Client: The target is a helix-turn-helix domain protein.
Target sequence: MREWLKKARLNKALTMKQLANKLCISESYYCAIEKGVRQRDMDLSLAEKLSQVLDISLKDILLAESKQREILVD
Starting binder sequence: PSENEKIKLYYKLWLKLAVEEVGVKKAKKRKNLAAHYAVLFAEAPDMSEKEAIKEMKKEIKKLKKKGVFDQEVEEDEGGMSEEELMAYLNN

Modelled complex:
């Protein structure tokens, strides 16, 4: 579950359908993304679109994604 | 350049260098590492692009020796294909 993404969407008062439409993807695919079932290694292009739609810096999105255990090298 | 443009530049650069070292298939599975290092290198004060390339190559070889690119990772169908990734890197 991508809690950061759910919170960001709700902060913008967007439904999953509305956000999916802004991203030009299906609602079901967006739901899978928010649940962490799809885009588990998120494409930069998707991160850029989310940055624009949700008004979150690209850096903050990438940092939220990098908190996954496998990204922490060292 | 803006912070976002530097991040995008270094993300693309890291992936190019990773493809050269371990191949497109293995590099594609680790786009999260490309994002991670892109942020780190974009934030580095006083580092030139040439210096960043040198350090990225060094780090990628280190990760390769640790077996980071050999780990099995489930691919998901919604992401960028190998062909799309190579087109992105060559653009």
């Amino acid at each position: 579950m991508r809690e950061w993404l759910k919170k960001a969407r709700l902060n913008k008062a967007l439904t999953m359908k509305q956000l999916a439409n802004k991203l030009c993807i299906s609602e079901s695919y967006y739901c899978a993304i928010e649940k962490g079932v799809r885009q588990r290694d998120m494409d930069l292009s998707l991160a850029e679109k989310l940055s624009q739609v949700l008004d979150i810096s690209l850096k903050d999105i990438l940092l939220a994604e990098s908190k996954q255990r496998e990204i922490l090298v060292d | 350049p803006s912070e976002n443009e530097k991040i995008k530049l270094y993300y693309k650069l890291w992936l190019k260098l990773a493809v050269e070292e371990v191949g497109v298939k293995k590099a594609k599975k680790r786009k999260n590492l490309a994002a991670h290092y892109a942020v780190l290198f974009a934030e580095a004060p006083d580092m030139s692009e040439k210096e960043a390339i040198k350090e990225m190559k060094k780090e990628i070889k280190k990760l390769k020796k640790k077996g980071v690119f050999d780990q099995e990772v489930e691919e998901d169908e919604g992401g960028m294909s190998e062909e799309e990734l190579m087109a992105y890197l060559n653009n």

Consultant: Every structure and every verdict here is computed; no affinity has been measured.

Client: The first step puts E3S/K31I into the starting binder, in its first and third helices. Is this variant predicted to bind the target more strongly?

Consultant: No, it is predicted to bind far more weakly. The binder's Lys31 forms salt bridges with target Asp41 and Asp43 and hydrogen-bonds to Asp41, while Glu3 packs against target Lys59. The variant has no dependable modelled pose, so its new contacts can't be read. Probably the uncharged Ile31 suits that acidic pair poorly, though E3S may contribute.

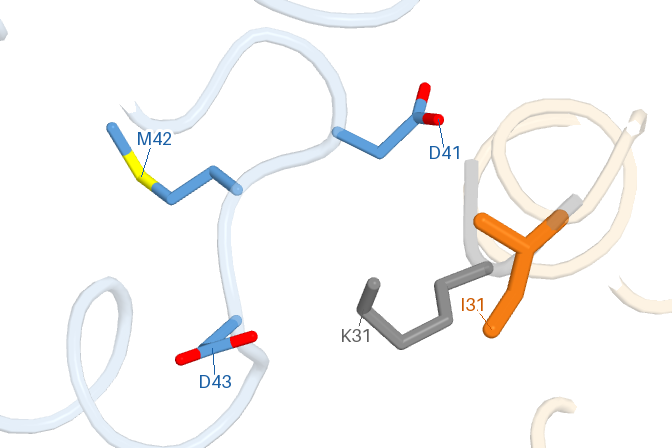
Close-up of K31I, with the old side chain in gray, the new one in orange and target residues Asp41, Met42 and Asp43 in blue. Only one of the repeated predictions is pictured each time, with dashes for its possible hydrogen bonds; the text goes by what most predictions agree on, which may be fewer bonds.

Client: The next step tries Y37M/V39G, both in the third helix. Does it compromise predicted binding relative to the running best, still the starting design?

Consultant: Yes, the prediction is worse. Binder Val39 packs on target Leu62 and Leu63, whereas Tyr37 only grazes Val73. Again the variant's pose is too uncertain to interpret. Gly39 has no side chain to cover those leucines, which may be part of the cost.

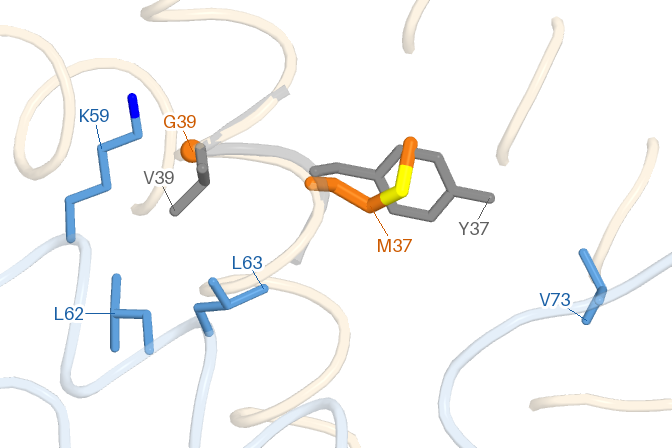
Close-up of V39G and Y37M near target residues Lys59, Leu62, Leu63 and Val73.

Client: Then Y11L/L33Y, in the first and third helices. Would that hurt how this binder is predicted to stick to the target?

Consultant: Yes, it's predicted to hurt. The contacts don't explain why. Leu11 keeps the packing on target Leu44 that Tyr11 had and also reaches Leu62. Leu33 lightly touched target Ile71; Tyr33 holds no steady contact. Elsewhere, binder Asn4 and Tyr88 even gain contacts.

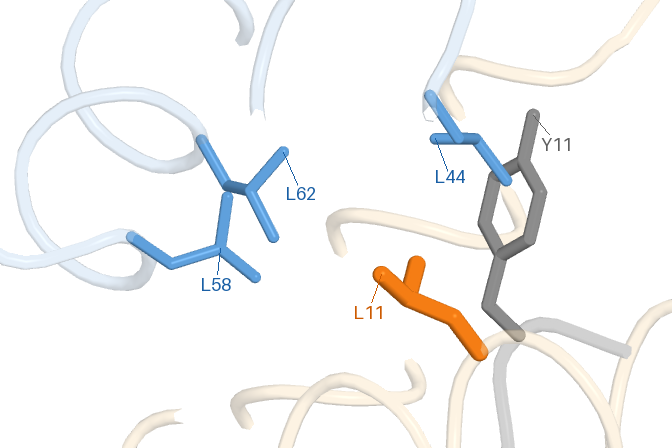
Close-up of Y11L near target residues Leu44, Leu58 and Leu62.

Client: The next step is L40Y/E77P, one mutation in the third helix and one in the loop after the fourth. Does it reduce the binder's predicted affinity?

Consultant: No, it raises it, so both mutations are carried into the running best. The modelled contacts don't show why. Position 40 has no steady target contact before or after, and Pro77 grazes target Arg38 much as Glu77 did. Nearby, Glu74 loses its packing on Arg40, and Gly78 loses a backbone hydrogen bond to Gln39.

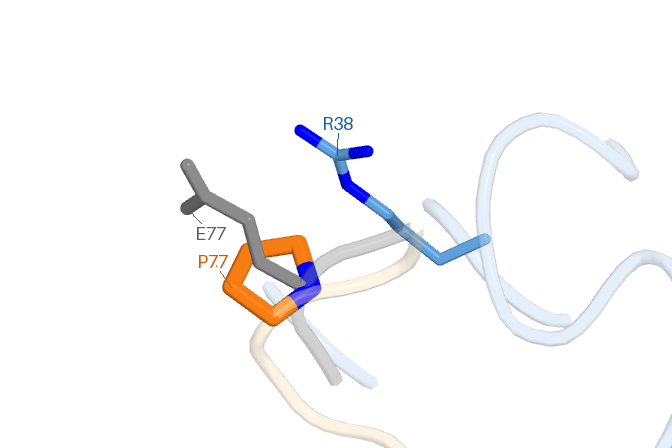
Close-up of E77P near target residue Arg38.

Client: Now E3I/E43S/E75L removes three acidic residues from the first helix, third helix and loop. Were the binder to carry them, how would it be predicted to fare relative to the running best?

Consultant: Likely far worse. Glu43 makes a salt bridge with target Lys59, and Glu3 packs on the same lysine. Ile3 makes no steady contact and Ser43 only grazes it. Leu75 gains a backbone hydrogen bond to Arg40, but Lys31 loses its salt bridge with Asp41. Losing negative charge beside Lys59 is a plausible reason, though the mutations aren't separated.

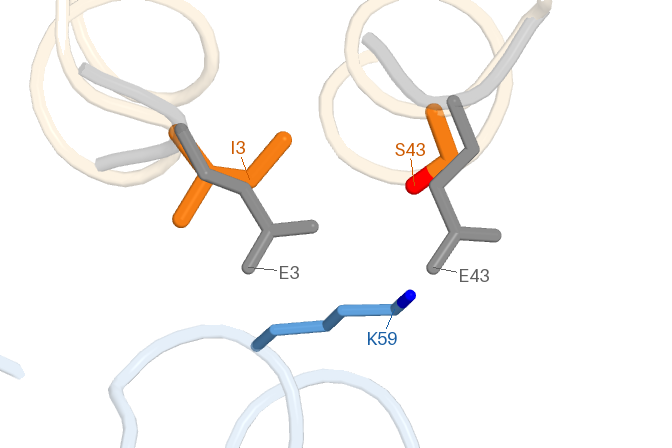
Close-up of E43S and E3I near target residue Lys59.

Client: Take K31G/L63I, in the third and fourth helices. Judge the variant: does predicted binding to the target drop?

Consultant: Yes, it drops a long way. Lys31 is the residue held between target Asp41 and Asp43; Leu63 merely brushes Val73. The variant has no trustworthy pose. Gly31 offers no positive charge to the two aspartates, which probably matters, though L63I came along with it.

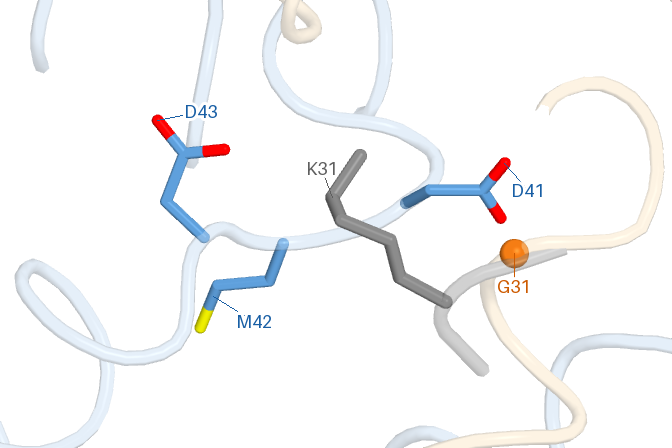
Close-up of K31G near target residues Asp41, Met42 and Asp43.

Client: Next comes V68A/E74P, both in the loop after the fourth helix. Is it predicted to bind the target more strongly?

Consultant: Yes, it is predicted to bind more strongly, and both mutations join the running best. Glu74 had a salt bridge with target Arg40; Pro74 has a backbone hydrogen bond to it instead. Glu75 and Asp76 also gain hydrogen bonds to Arg40, while Lys31 loses its salt bridge with Asp41. The added loop hydrogen bonds may outweigh the lost charge pairs. Position 68 has no steady contact either way.

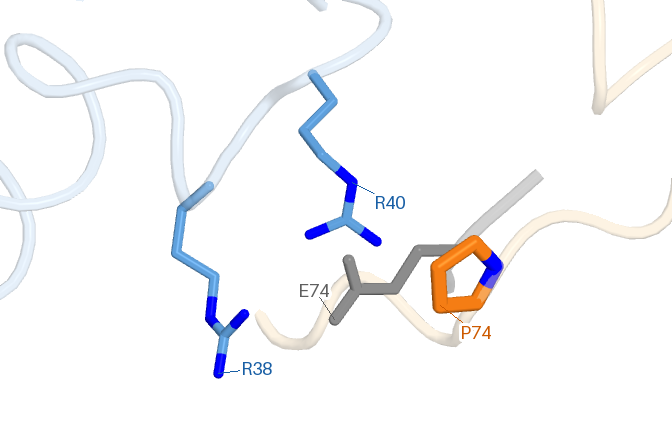
Close-up of E74P near target residues Arg38 and Arg40.

Client: On that new running best, the step is L63D/G78D, in the fourth helix and the loop. Does it compromise predicted binding?

Consultant: Yes, badly. Gly78 makes a backbone hydrogen bond to target Tyr29; Asp78 packs on Arg38 instead, and the whole modelled pose shifts. Pro74 loses its hydrogen bond to Arg40. Asp78 has the right charge for Arg38, so the likelier problem is that a larger residue disturbs the loop. L63D, without steady contact, can't be excluded.

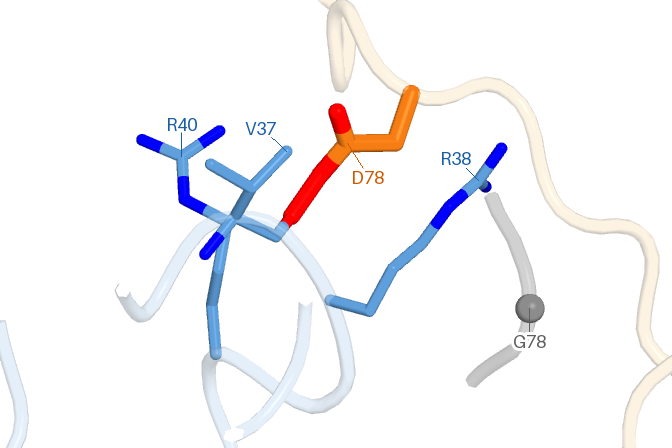
Close-up of G78D near target residues Val37, Arg38 and Arg40, with the old binder laid onto the new pose.

Client: Then K8R/A35E/Y88E, in the first, third and fifth helices. Would that hurt how the binder is predicted to stick?

Consultant: Yes, it's predicted to hurt a great deal. Arg8 keeps the salt bridge with target Glu48. Glu35 still packs on Leu62, as Ala35 did, and its side chain hydrogen-bonds to the backbone of Leu44, but it sits near Asp41. That like charge is a reasonable suspect. Glu88 also loses Tyr88's light touch on Leu44.

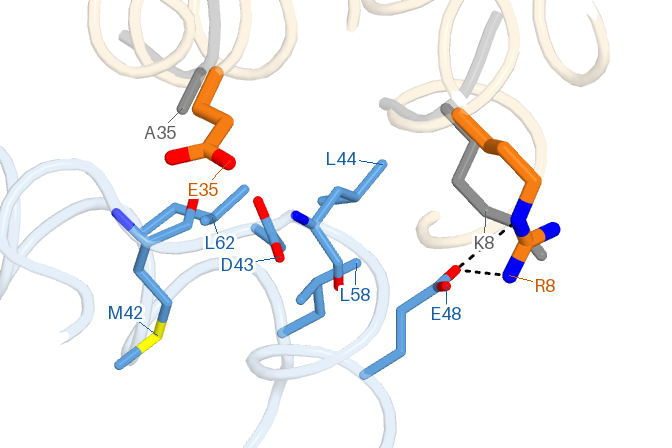
Close-up of A35E and K8R near target residues Met42, Asp43, Leu44, Glu48, Leu58 and Leu62.

Client: The next step combines N32H in the third helix with P74E/G79D in the loop. Does it reduce predicted affinity for the target?

Consultant: Yes, it reduces it sharply. His32 keeps Asn32's backbone hydrogen bond to target Asp41 and adds packing on Arg69 and Ile71, so it looks sound locally. Glu74, however, loses Pro74's backbone hydrogen bond to Arg40, and Gly78 loses its own to Tyr29. The weakened loop may be to blame; Asp79 only grazes Asp41.

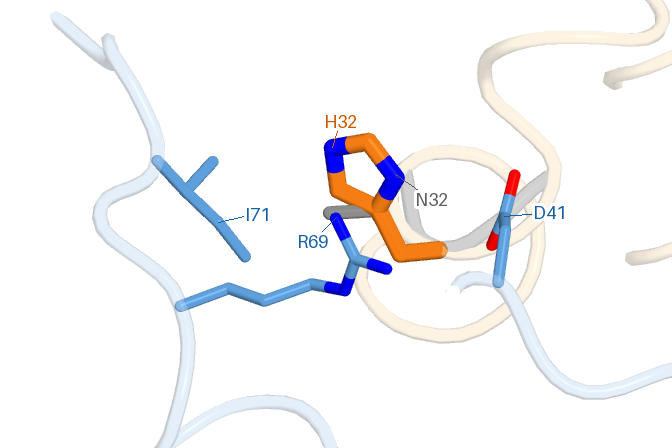
Close-up of N32H near target residues Asp41, Arg69 and Ile71.

Client: Consider I7L/K29R/A35G, in the first, second and third helices. How would the binder be predicted to fare relative to the running best?

Consultant: Likely better, so all three are carried forward. Leu7 packs on target Lys59 as Ile7 did. Arg29 gains a backbone hydrogen bond to Arg69, where Lys29 only grazed Asp41. Gly35 touches Leu62 more lightly than Ala35, while His36 now packs on Ser66. Glu3 loses its salt bridge with Lys59. The new contacts may outweigh that loss, but no single mutation can be credited.

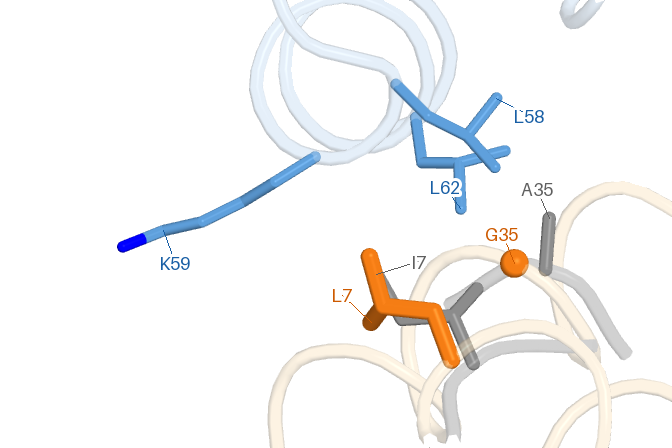
Close-up of I7L and A35G near target residues Leu58, Lys59 and Leu62.

Client: With those in the running best, G78D returns, now paired with L89V in the fifth helix. Does predicted binding to the target drop?

Consultant: Yes, it drops heavily. Asp78 packs on target Arg38 and forms a salt bridge with it, yet the backbone hydrogen bonds from position 78 to Tyr29 and from Met80 to Asp43 disappear. The added charge pair apparently doesn't repay those losses. Position 89 has no steady contact before or after.

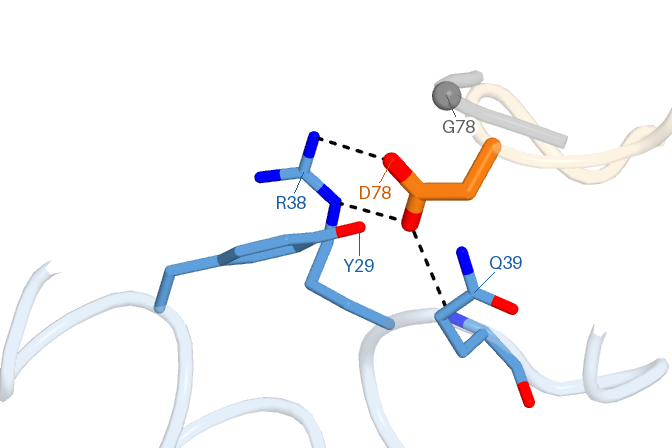
Close-up of G78D near target residues Tyr29, Arg38 and Gln39, with the old binder laid onto the new pose.

Client: Next, G35D/D76T, in the third helix and the loop. Is it predicted to bind more strongly?

Consultant: No, it is predicted to bind far more weakly. Asp35 packs on target Leu62 and Ser66 but places like charge near Asp41. Asp76 hydrogen-bonds through its side chain to the backbone of Gln39 and Arg40; Thr76 keeps only packing on Arg40. Either change could plausibly hurt, and the step doesn't separate them.

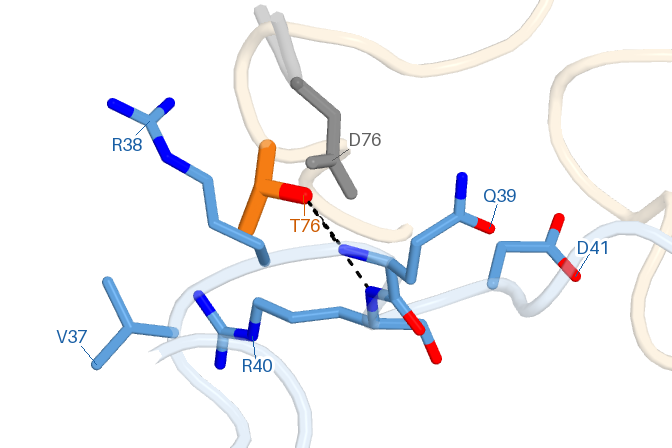
Close-up of D76T near target residues Val37, Arg38, Gln39, Arg40 and Asp41.

Client: Now K8E/P74E, in the first helix and the loop. Does it compromise predicted binding relative to the running best?

Consultant: Yes, it compromises it. Lys8 has a salt bridge with target Glu48, and Glu8 turns that attraction into a meeting of like charges, a likely cost. Glu74 also loses Pro74's backbone hydrogen bond to Arg40.

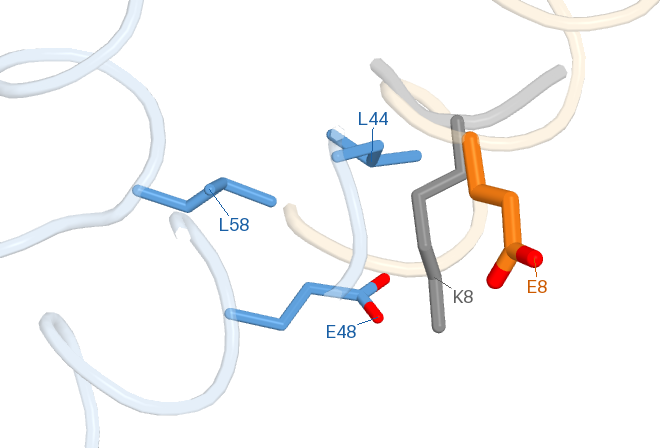
Close-up of K8E near target residues Leu44, Glu48 and Leu58.

Client: The next step changes the loop three times: A68I/D76E/P77E. Would that hurt how the binder is predicted to stick?

Consultant: Yes, it's predicted to hurt severely, and the contacts don't fully explain it. Glu76 keeps Asp76's hydrogen bonds to the backbone of target Gln39 and Arg40 and adds a salt bridge with Arg40, but loses packing on Arg38. Glu77 only grazes Arg38, where Pro77 packs. Ile68 moves from Leu72 to Val73.

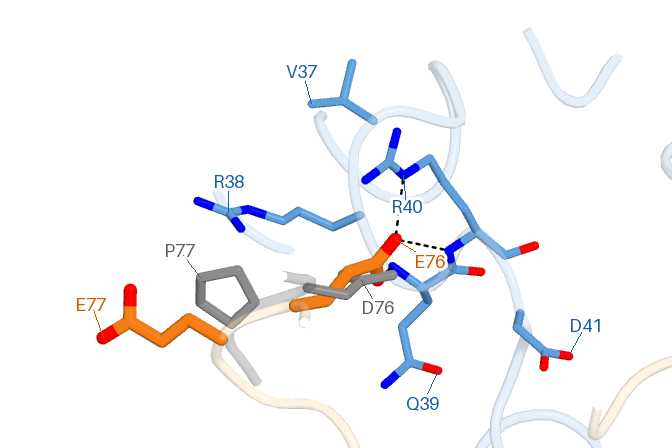
Close-up of D76E and P77E near target residues Val37, Arg38, Gln39, Arg40 and Asp41.

Client: Take R30Y/L63V, in the loop before the third helix and in the fourth helix. Does it reduce predicted affinity?

Consultant: Yes, it reduces it, against what the contacts suggest. Arg30 sits near the like-charged target Arg69. Tyr30 removes that clash, packs on Arg69 and Ile71, and hydrogen-bonds to Asp41 and Glu70. Val63 gains only a light touch on Leu72. The cause stays open.

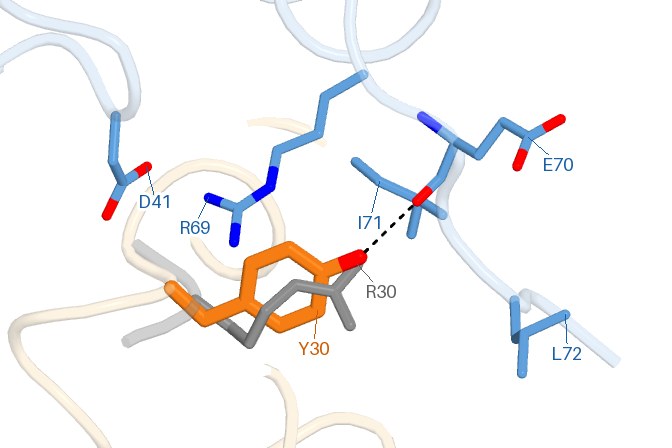
Close-up of R30Y near target residues Asp41, Arg69, Glu70, Ile71 and Leu72.

Client: Then E3T/Y11F/K31R, two mutations in the first helix and one in the third. How would the binder be predicted to fare?

Consultant: Likely far worse than the running best. Arg31 keeps the positive charge and a salt bridge with target Asp43, but loses the one with Asp41 and its backbone hydrogen bond there. Asn32 loses its hydrogen bond to Asp41 too. Arginine's larger size may fit less well. Phe11 still packs on Leu44, and Thr3 loses only a light touch on Lys59.

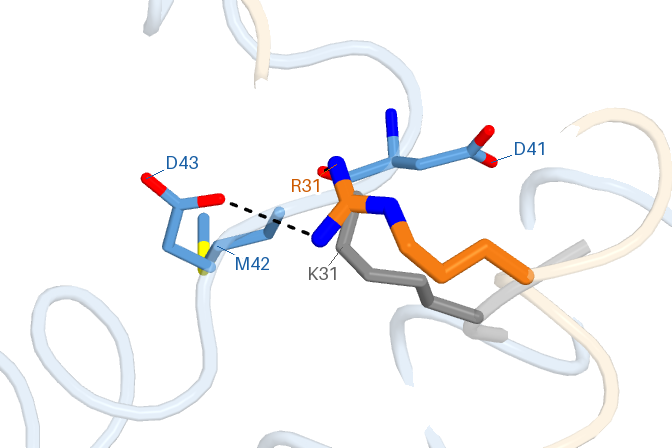
Close-up of K31R near target residues Asp41, Met42 and Asp43.

Client: Another loop step is A68V/P74E. Judge the variant: does predicted binding to the target drop?

Consultant: Yes, it drops. Glu74 again loses the backbone hydrogen bond to target Arg40 and holds no steady contact. Val68 only grazes Val73, where Ala68 packs on Leu72. Both lost contacts may count.

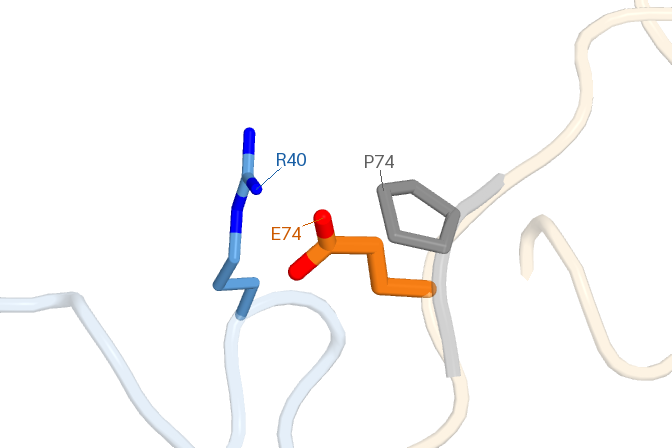
Close-up of P74E near target residue Arg40.

Client: Next is V39Y/K66M, in the third and fourth helices. Is it predicted to bind more strongly?

Consultant: No, it is predicted to bind far more weakly. Tyr39 still packs on target Lys59 and Leu63 but loses Leu62, perhaps because it is bulkier than valine. Met66 loses Lys66's packing on Val73. Glu3 regains a salt bridge with Lys59, evidently not enough to compensate.

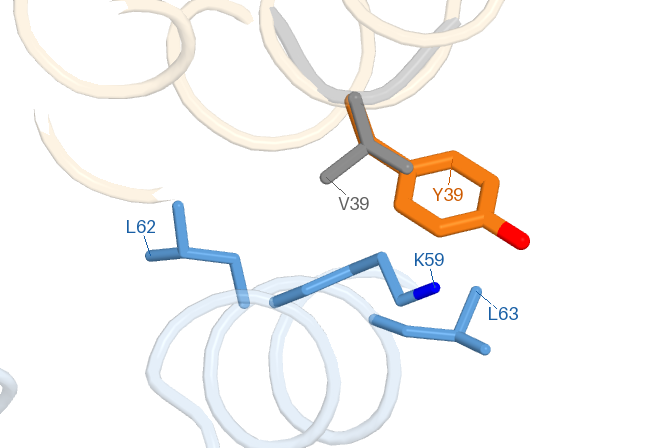
Close-up of V39Y near target residues Lys59, Leu62 and Leu63.

Client: Which design finishes as the overall best?

Consultant: The one carrying L40Y/E77P, V68A/E74P and I7L/K29R/A35G. It is predicted to be far better than the start, with a confident modelled interface.
Final binder sequence: PSENEKLKLYYKLWLKLAVEEVGVKKAKRRKNLAGHYAVYFAEAPDMSEKEAIKEMKKEIKKLKKKGAFDQEVPEDPGGMSEEELMAYLNN

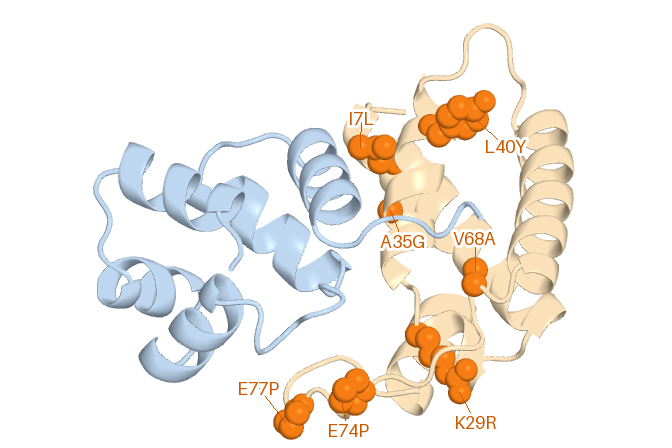
The whole final complex, with the target in pale blue, the binder in pale orange and the side chains that differ from the start as orange spheres.

Client: What, then, does this target want from a binder?

Consultant: The predictions favor lysine at binder position 31, facing target Asp41 and Asp43; isoleucine, glycine and arginine all fared far worse, though always with companion mutations. They favor positive charge at position 8 opposite Glu48, and acidic Glu43 opposite Lys59. Position 39 wants a mid-sized nonpolar side chain against Leu62 and Leu63: both glycine and tyrosine lost ground. Position 35 should stay small, and acids there, near Asp41, are best avoided.

In the loop, the predictions favor Pro74, Asp76, Pro77 and Gly78, which together engage target Tyr29 and Arg38 to Arg40. Every return to Glu74 and both trials of Asp78 scored worse, even where Asp78 gained a salt bridge. Alanine at 68 looks preferable to isoleucine or valine. Most of these lessons come from combined mutations, so they are leanings, and an added contact alone doesn't promise a better prediction.